The target is a RidA family protein from Microbacteriaceae.

Target sequence: MTTRATLVPQPKGPYATTRRVGDVLYLSGQGSIDVATGDAVLDDIGAQTRRTLENVEALLASEGFALEDLAQIVCFLTDMDEWPAMNEAYAAYLSDRAHPVRTAVEVSRLPFGISVEMSCIAHRPAARG

Starting binder sequence: SIYKAEMRVLRRLIIDLTVIIIKVQNGQNTDVTPEEFEEYKRELKQASADFDAAEALYKAEQAAQ

All structures here are computer models, and the effects on binding are estimated from them without any experimental test.

The first design carries I15N. In the starting binder, Ile15 lies on the first helix and rests against Glu54, Glu57 and Ala58 of a target helix. The edit is predicted to be severely damaging, and no reliable bound arrangement emerges. Asparagine is similar in size but polar, so it probably cannot replace the hydrophobic contact with alanine and the carbon stems of the glutamates.

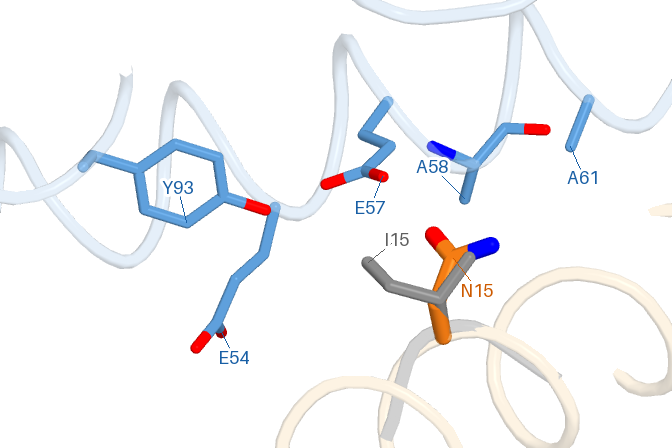
I15N, laid onto the earlier design's pose near target Glu54, Glu57 and Ala58, with the old side chain in gray, the new one in orange and target residues in blue. Only one of the repeated predictions is pictured each time, with dashes for its possible hydrogen bonds; the text goes by what most predictions agree on, which may be fewer bonds.

R11Y changes the binder one helical turn earlier, where Arg11 leans on target Tyr93 and sits near the like charge of target Arg97. This design is a much poorer predicted binder, and its placement on the target is uncertain. Removing a possible repulsion is evidently not enough; a rigid ring may fail to reproduce the way arginine lies against Tyr93.

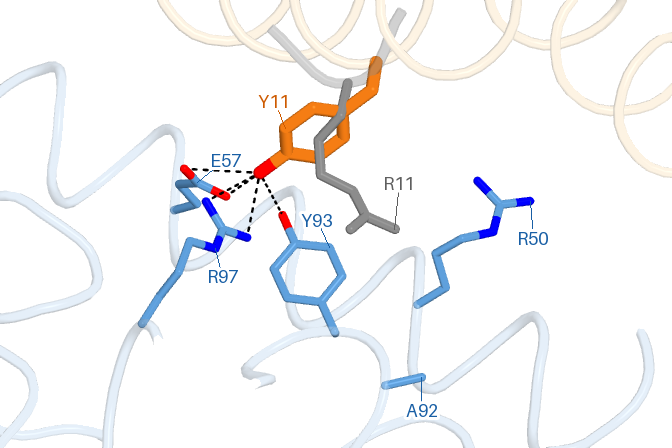
R11Y, shown with target Glu57, Tyr93 and Arg97.

R11K replaces the same arginine beside target Tyr93 while keeping its charge. The predicted effect is strongly negative, again without a dependable model of the complex. Since neither tyrosine nor lysine serves, the site probably depends on arginine's reach and its flat guanidinium group, which can both lie against a ring and donate hydrogen bonds.

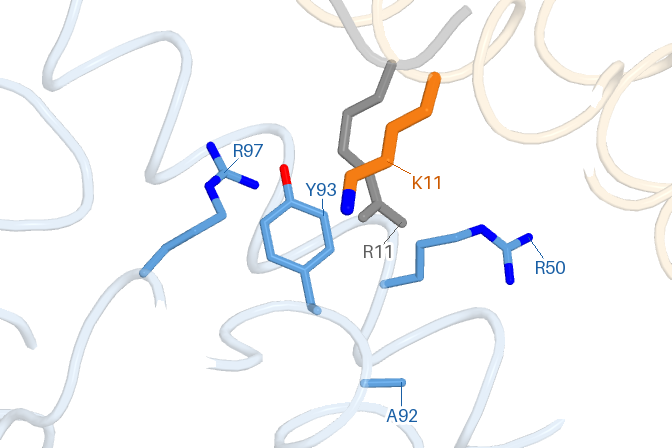
R11K, shown with target Arg50, Tyr93 and Arg97.

I22V removes one carbon from binder Ile22, which lies farther along the first helix and touches target Val35, in a loop, and Leu59. The edit is expected to hurt. Val22 still meets Val35 but no longer reaches Leu59, suggesting that this hydrophobic patch needs a side chain long enough to fill it.

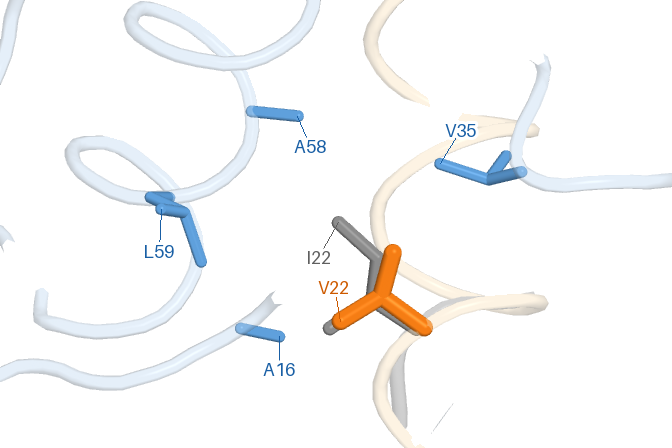
I22V, shown with target Val35, Ala58 and Leu59.

On the binder's second helix, F51Y adds a hydroxyl to Phe51, whose ring lies against target Arg50. The edit is predicted to be tolerated, with no clear gain, and is not kept. Tyr51 holds the same contact, although binder Ile15 loses touch with target Ala58. The hydroxyl appears to find no useful partner.

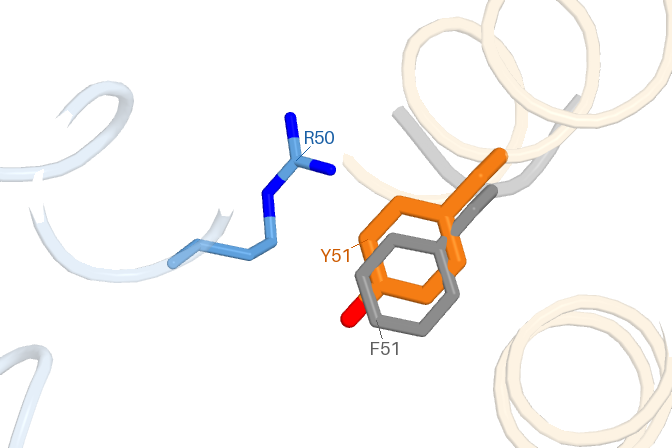
F51Y, shown with target Arg50.

D52E lengthens the neighboring binder residue, Asp52, which forms a salt bridge with target Arg50. Predicted binding is essentially unchanged, and aspartate stays. Glu52 makes the same bridge, so the flexible arginine can probably accommodate an acid of either length.

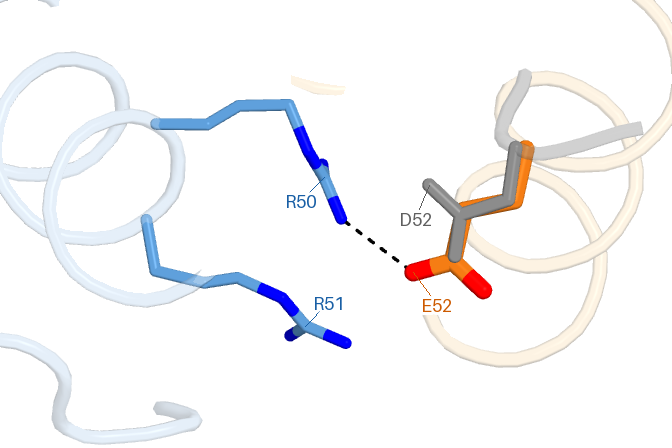
D52E, shown with target Arg50 and Arg51.

V24M alters a residue late in the binder's first helix that only grazes target Val8. The predicted effect is neutral, and the edit is dropped. Met24 makes no lasting contact with the target, so its added length probably buries nothing at the interface.

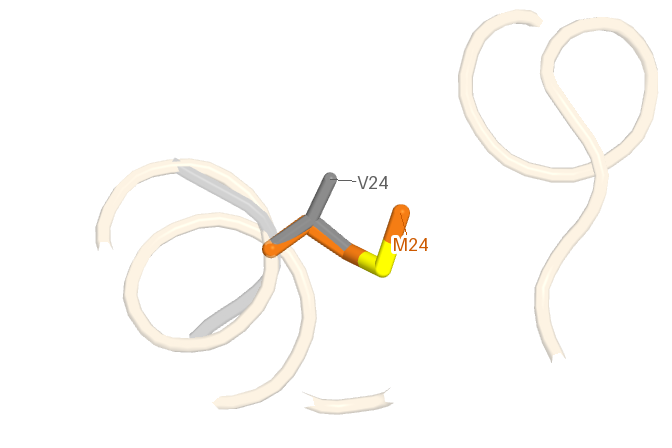
V24M, with no target residue close enough to be drawn.

R11K/I15M/V19T changes three successive turns of the first helix. Binder Arg11 contacts target Tyr93, Ile15 covers Glu54, Glu57 and Ala58, and Val19 touches Ala58 and Ser62. Together the edits are expected to hurt badly, and the binder has no well-defined position on the target. R11K does as much alone, so the result says little about methionine at 15 or threonine at 19.

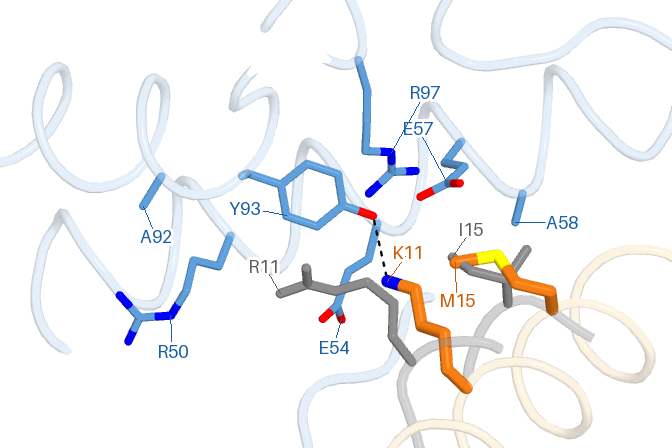
I15M and R11K, shown with target Glu54, Glu57, Ala58, Tyr93 and Arg97.

I22N puts an amide in place of the binder isoleucine that meets target Val35 and Leu59. The design is a far poorer predicted binder, and no trustworthy complex is obtained. These hydrophobic side chains offer an amide no hydrogen bonds to replace those it would make with water. That may explain why asparagine costs more than valine, which is shorter than isoleucine but still nonpolar.

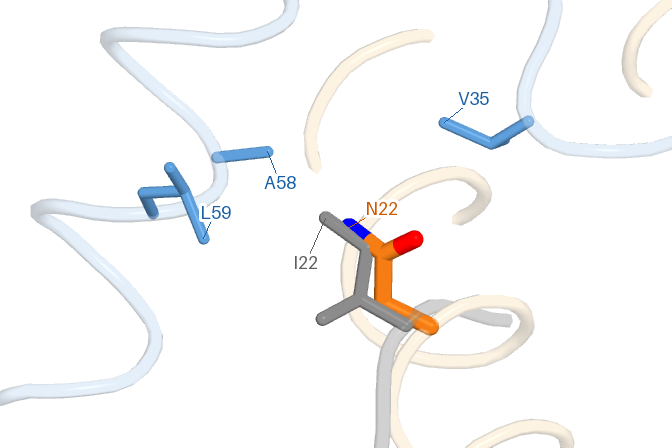
I22N, shown with target Val35, Ala58 and Leu59.

E6R reverses the charge of binder Glu6, an early residue of the first helix with no persistent target contact. The edit is predicted to be advantageous, and this design becomes the running best. Arg6 does not engage the target either. Binder Arg11 is no longer close to the positive charge of target Arg97, but the contacts do not really explain the gain.

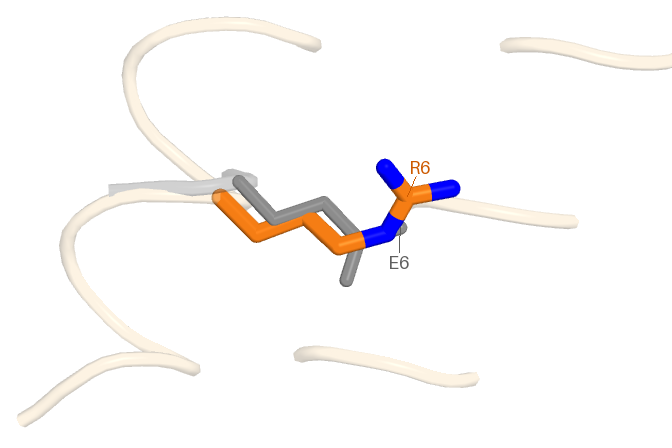
E6R, with no target residue close enough to be drawn.

T18M is made on this new background. Binder Thr18 sits in the middle of the first helix, touching target Val35 and Ala58. The design is a better predicted binder and takes over as the running best. Met18 keeps both contacts and extends to Glu54 and Asn55. Elsewhere, binder Ile22 gains target Ala58, Ile14 loses Glu54, and Arg11 is no longer near the like charge of Arg50. The long, flexible, nonpolar side chain probably fills the space between the target's loop and helix more fully than threonine does.

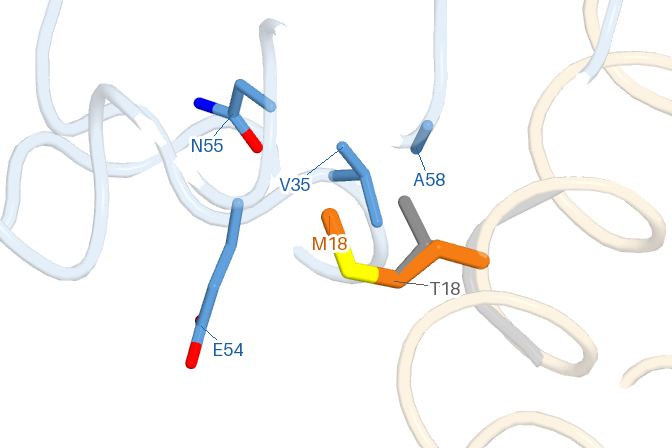
T18M, shown with target Val35, Glu54, Asn55 and Ala58.

R8E/K23G/F51Q involves both binder helices. Arg8 has no regular partner on the target, Lys23 touches Ser62, and Phe51 lies against Arg50. The predicted effect is positive, and all three edits pass into the running best. Glu8 forms a salt bridge with target Arg97, Gly23 gives up the Ser62 contact, and Gln51 remains against Arg50. Binder Arg11 now pairs with target Glu57 and also rests against Arg97, while Ile14 regains Glu54. The added charge pairs are a plausible source of the gain, but no single edit can be credited.

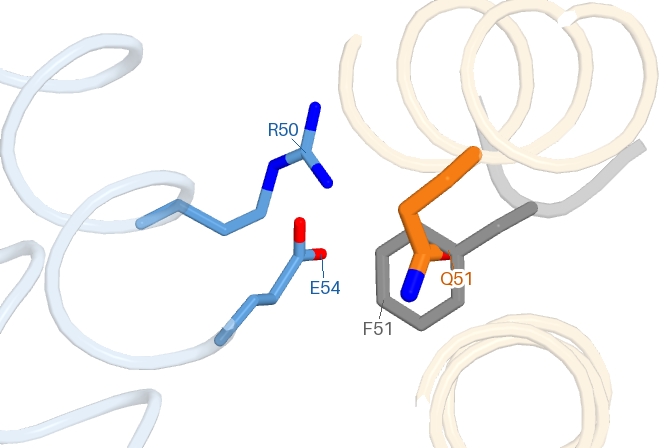
F51Q, shown with target Arg50 and Glu54.

I2E/E8R/Q51F reverses two of those edits and changes binder Ile2, which has no stable target contact. In the running best, Glu8 bridges to target Arg97 and Gln51 touches Arg50. The combination is expected to hurt and is not adopted. Phe51 still meets Arg50, but neither Glu2 nor Arg8 engages the target. Binder Arg11 loses its bridge to Glu57 and its contact with Arg97, and Ile15 loses Ala58. This fits the idea that an acid at 8 helps organize the nearby charges, although the other two edits may contribute.

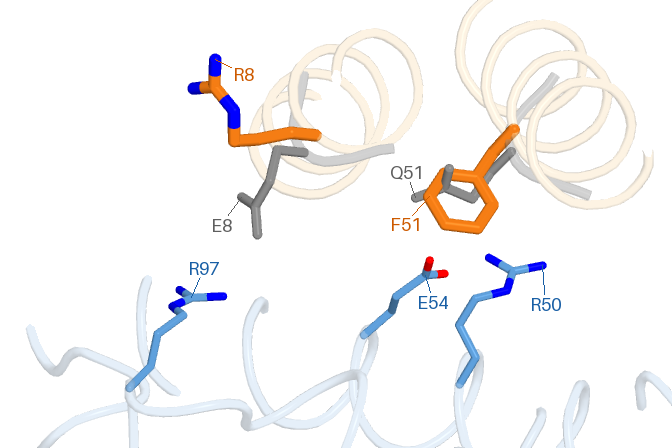
Q51F and E8R, shown with target Arg50, Glu54 and Arg97.

K41V shortens and neutralizes Lys41, on the binder's second helix, where it lies against Ala36 of the target loop. The result is a poorer predicted binder. Val41 still touches Ala36, so the contacts leave the loss unexplained. One possibility is that valine, which branches close to the backbone, suits the helix less well than lysine.

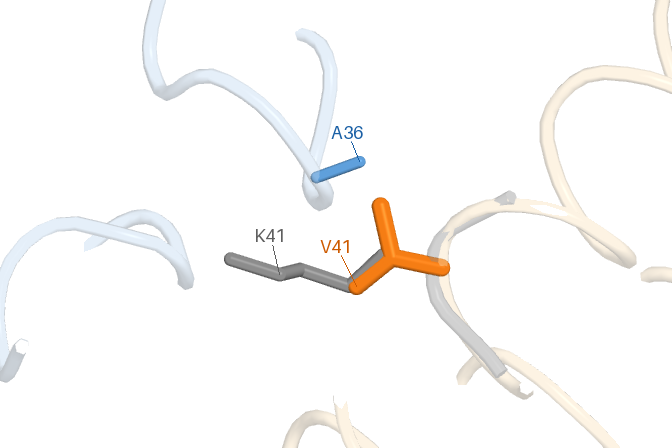
K41V, shown with target Ala36.

I15S places a small polar residue where binder Ile15 spans target Glu54, Glu57 and Ala58. The edit is predicted to be highly damaging. Ser15 reaches only Glu57, leaving Glu54 and Ala58 without their former partner. As with asparagine, the likely cause is the loss of nonpolar surface against the target helix.

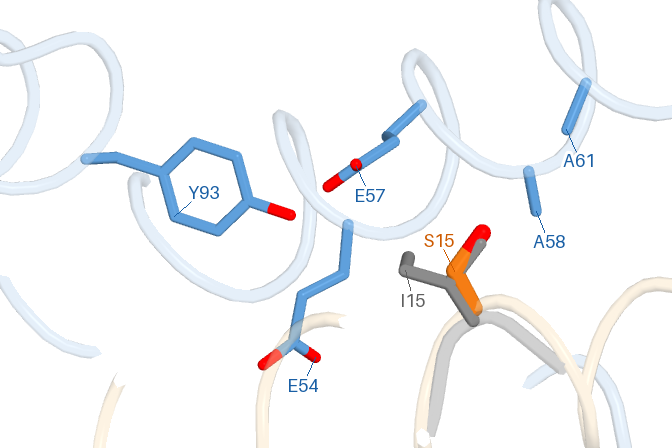
I15S, shown with target Glu54, Glu57 and Ala58.

Q25K changes the end of the binder's first helix, where Gln25 hydrogen-bonds to the backbone of target Val35. The edit is predicted to be tolerated without improving on the running best, which keeps glutamine. Lys25 bonds to the backbone of both Val35 and Ala36, and binder Ile21 comes into contact with Val35. These additions may bring little because exposed hydrogen bonds compete with water.

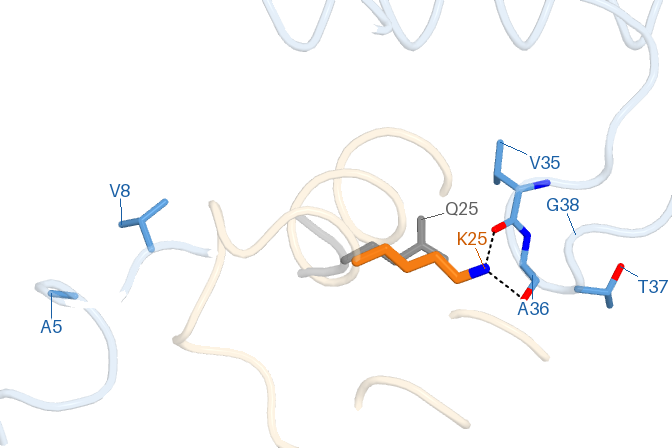
Q25K, shown with target Val8, Val35 and Ala36.

I15H introduces an imidazole ring in place of the binder isoleucine over target Glu54, Glu57 and Ala58. The predicted effect is strongly negative, and the model cannot place the binder with confidence. Histidine has the bulk that serine lacks, yet it is flat and polar. Together with asparagine and serine, it suggests that this site needs an aliphatic surface despite the acids around it.

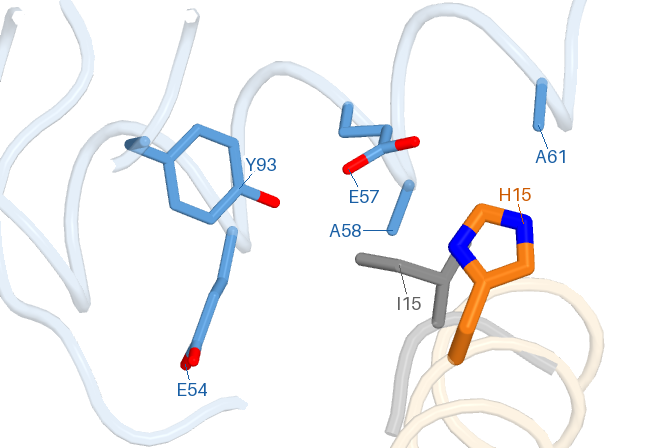
I15H, shown with target Glu54, Glu57 and Ala58.

Q25R/L44I/Q51I replaces three binder residues: Gln25, bonded to the backbone of target Val35; Leu44, which just brushes Val35 and Ala36; and Gln51, against Arg50. The design is a much poorer predicted binder. Arg25 keeps the backbone bond, Ile44 rests on Ala36, and Ile51 still touches Arg50. Binder Ile22 gains target Leu59 and Ser48 bonds to Arg51, but Glu8 and Arg11 lose their contacts with Arg97, and Ile14 loses Glu54. The binder may have shifted at the expense of the Arg97 end of the interface, though the edits cannot be separated.

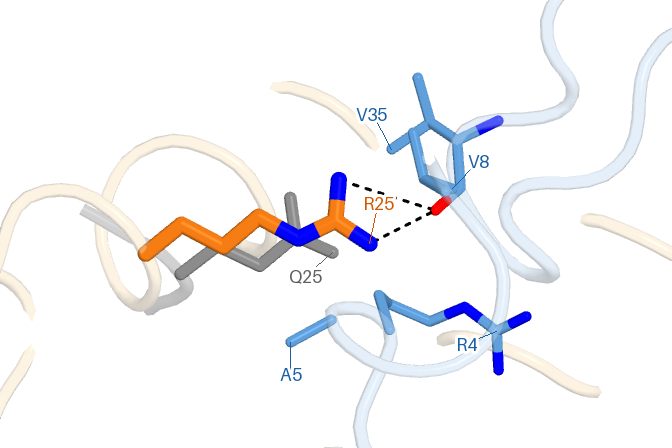
Q25R, shown with target Arg4, Ala5, Val8 and Val35.

The best design overall carries E6R/R8E/T18M/K23G/F51Q. It is a far better predicted binder than the starting design, and its interface is modeled with confidence.

Final binder sequence: SIYKARMEVLRRLIIDLMVIIIGVQNGQNTDVTPEEFEEYKRELKQASADQDAAEALYKAEQAAQ

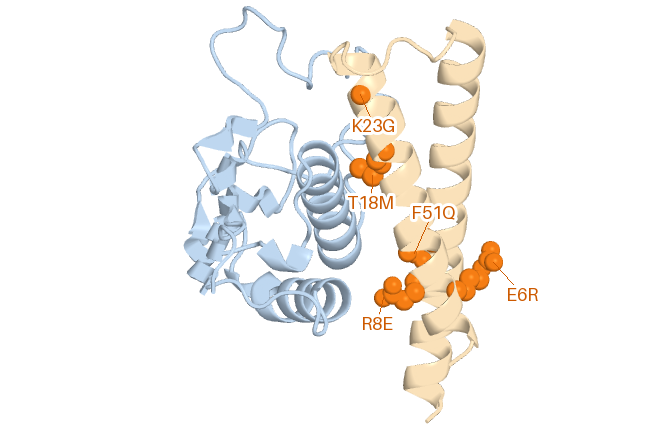
The whole final complex, with the target in pale blue, the binder in pale orange and the side chains that differ from the start as orange spheres.

The predictions favor a binder whose first helix lays a hydrophobic stripe along target Glu54 to Ala61 and against the loop residue Val35. Binder Ile15 and Ile22 are key parts of this stripe, with Ile14 and Val19 alongside, and position 18 does better with a long methionine than with threonine. Polar residues at 15 or 22 are best avoided, and even shortening Ile22 to valine carries a predicted cost.

At one end of the stripe, the models favor arginine at binder position 11, lying against target Tyr93 and pairing with Glu57; neither lysine nor tyrosine substitutes. An acid at 8 facing target Arg97 also appears useful, although it is only tested alongside other edits. Arginine at 6 is preferred to glutamate for reasons the contacts do not reveal.

The edges are more permissive in the predictions. Target Arg50 pairs with binder Asp52 and Glu55, accepts either acid at 52, and lies against phenylalanine, tyrosine or glutamine at 51. The backbone of the target's Val35 loop takes a hydrogen bond from glutamine or lysine at 25, while position 41 favors lysine over valine. Extra contacts at these edges are not expected to make up for disturbing the hydrophobic stripe or the charge pairs around binder Arg11.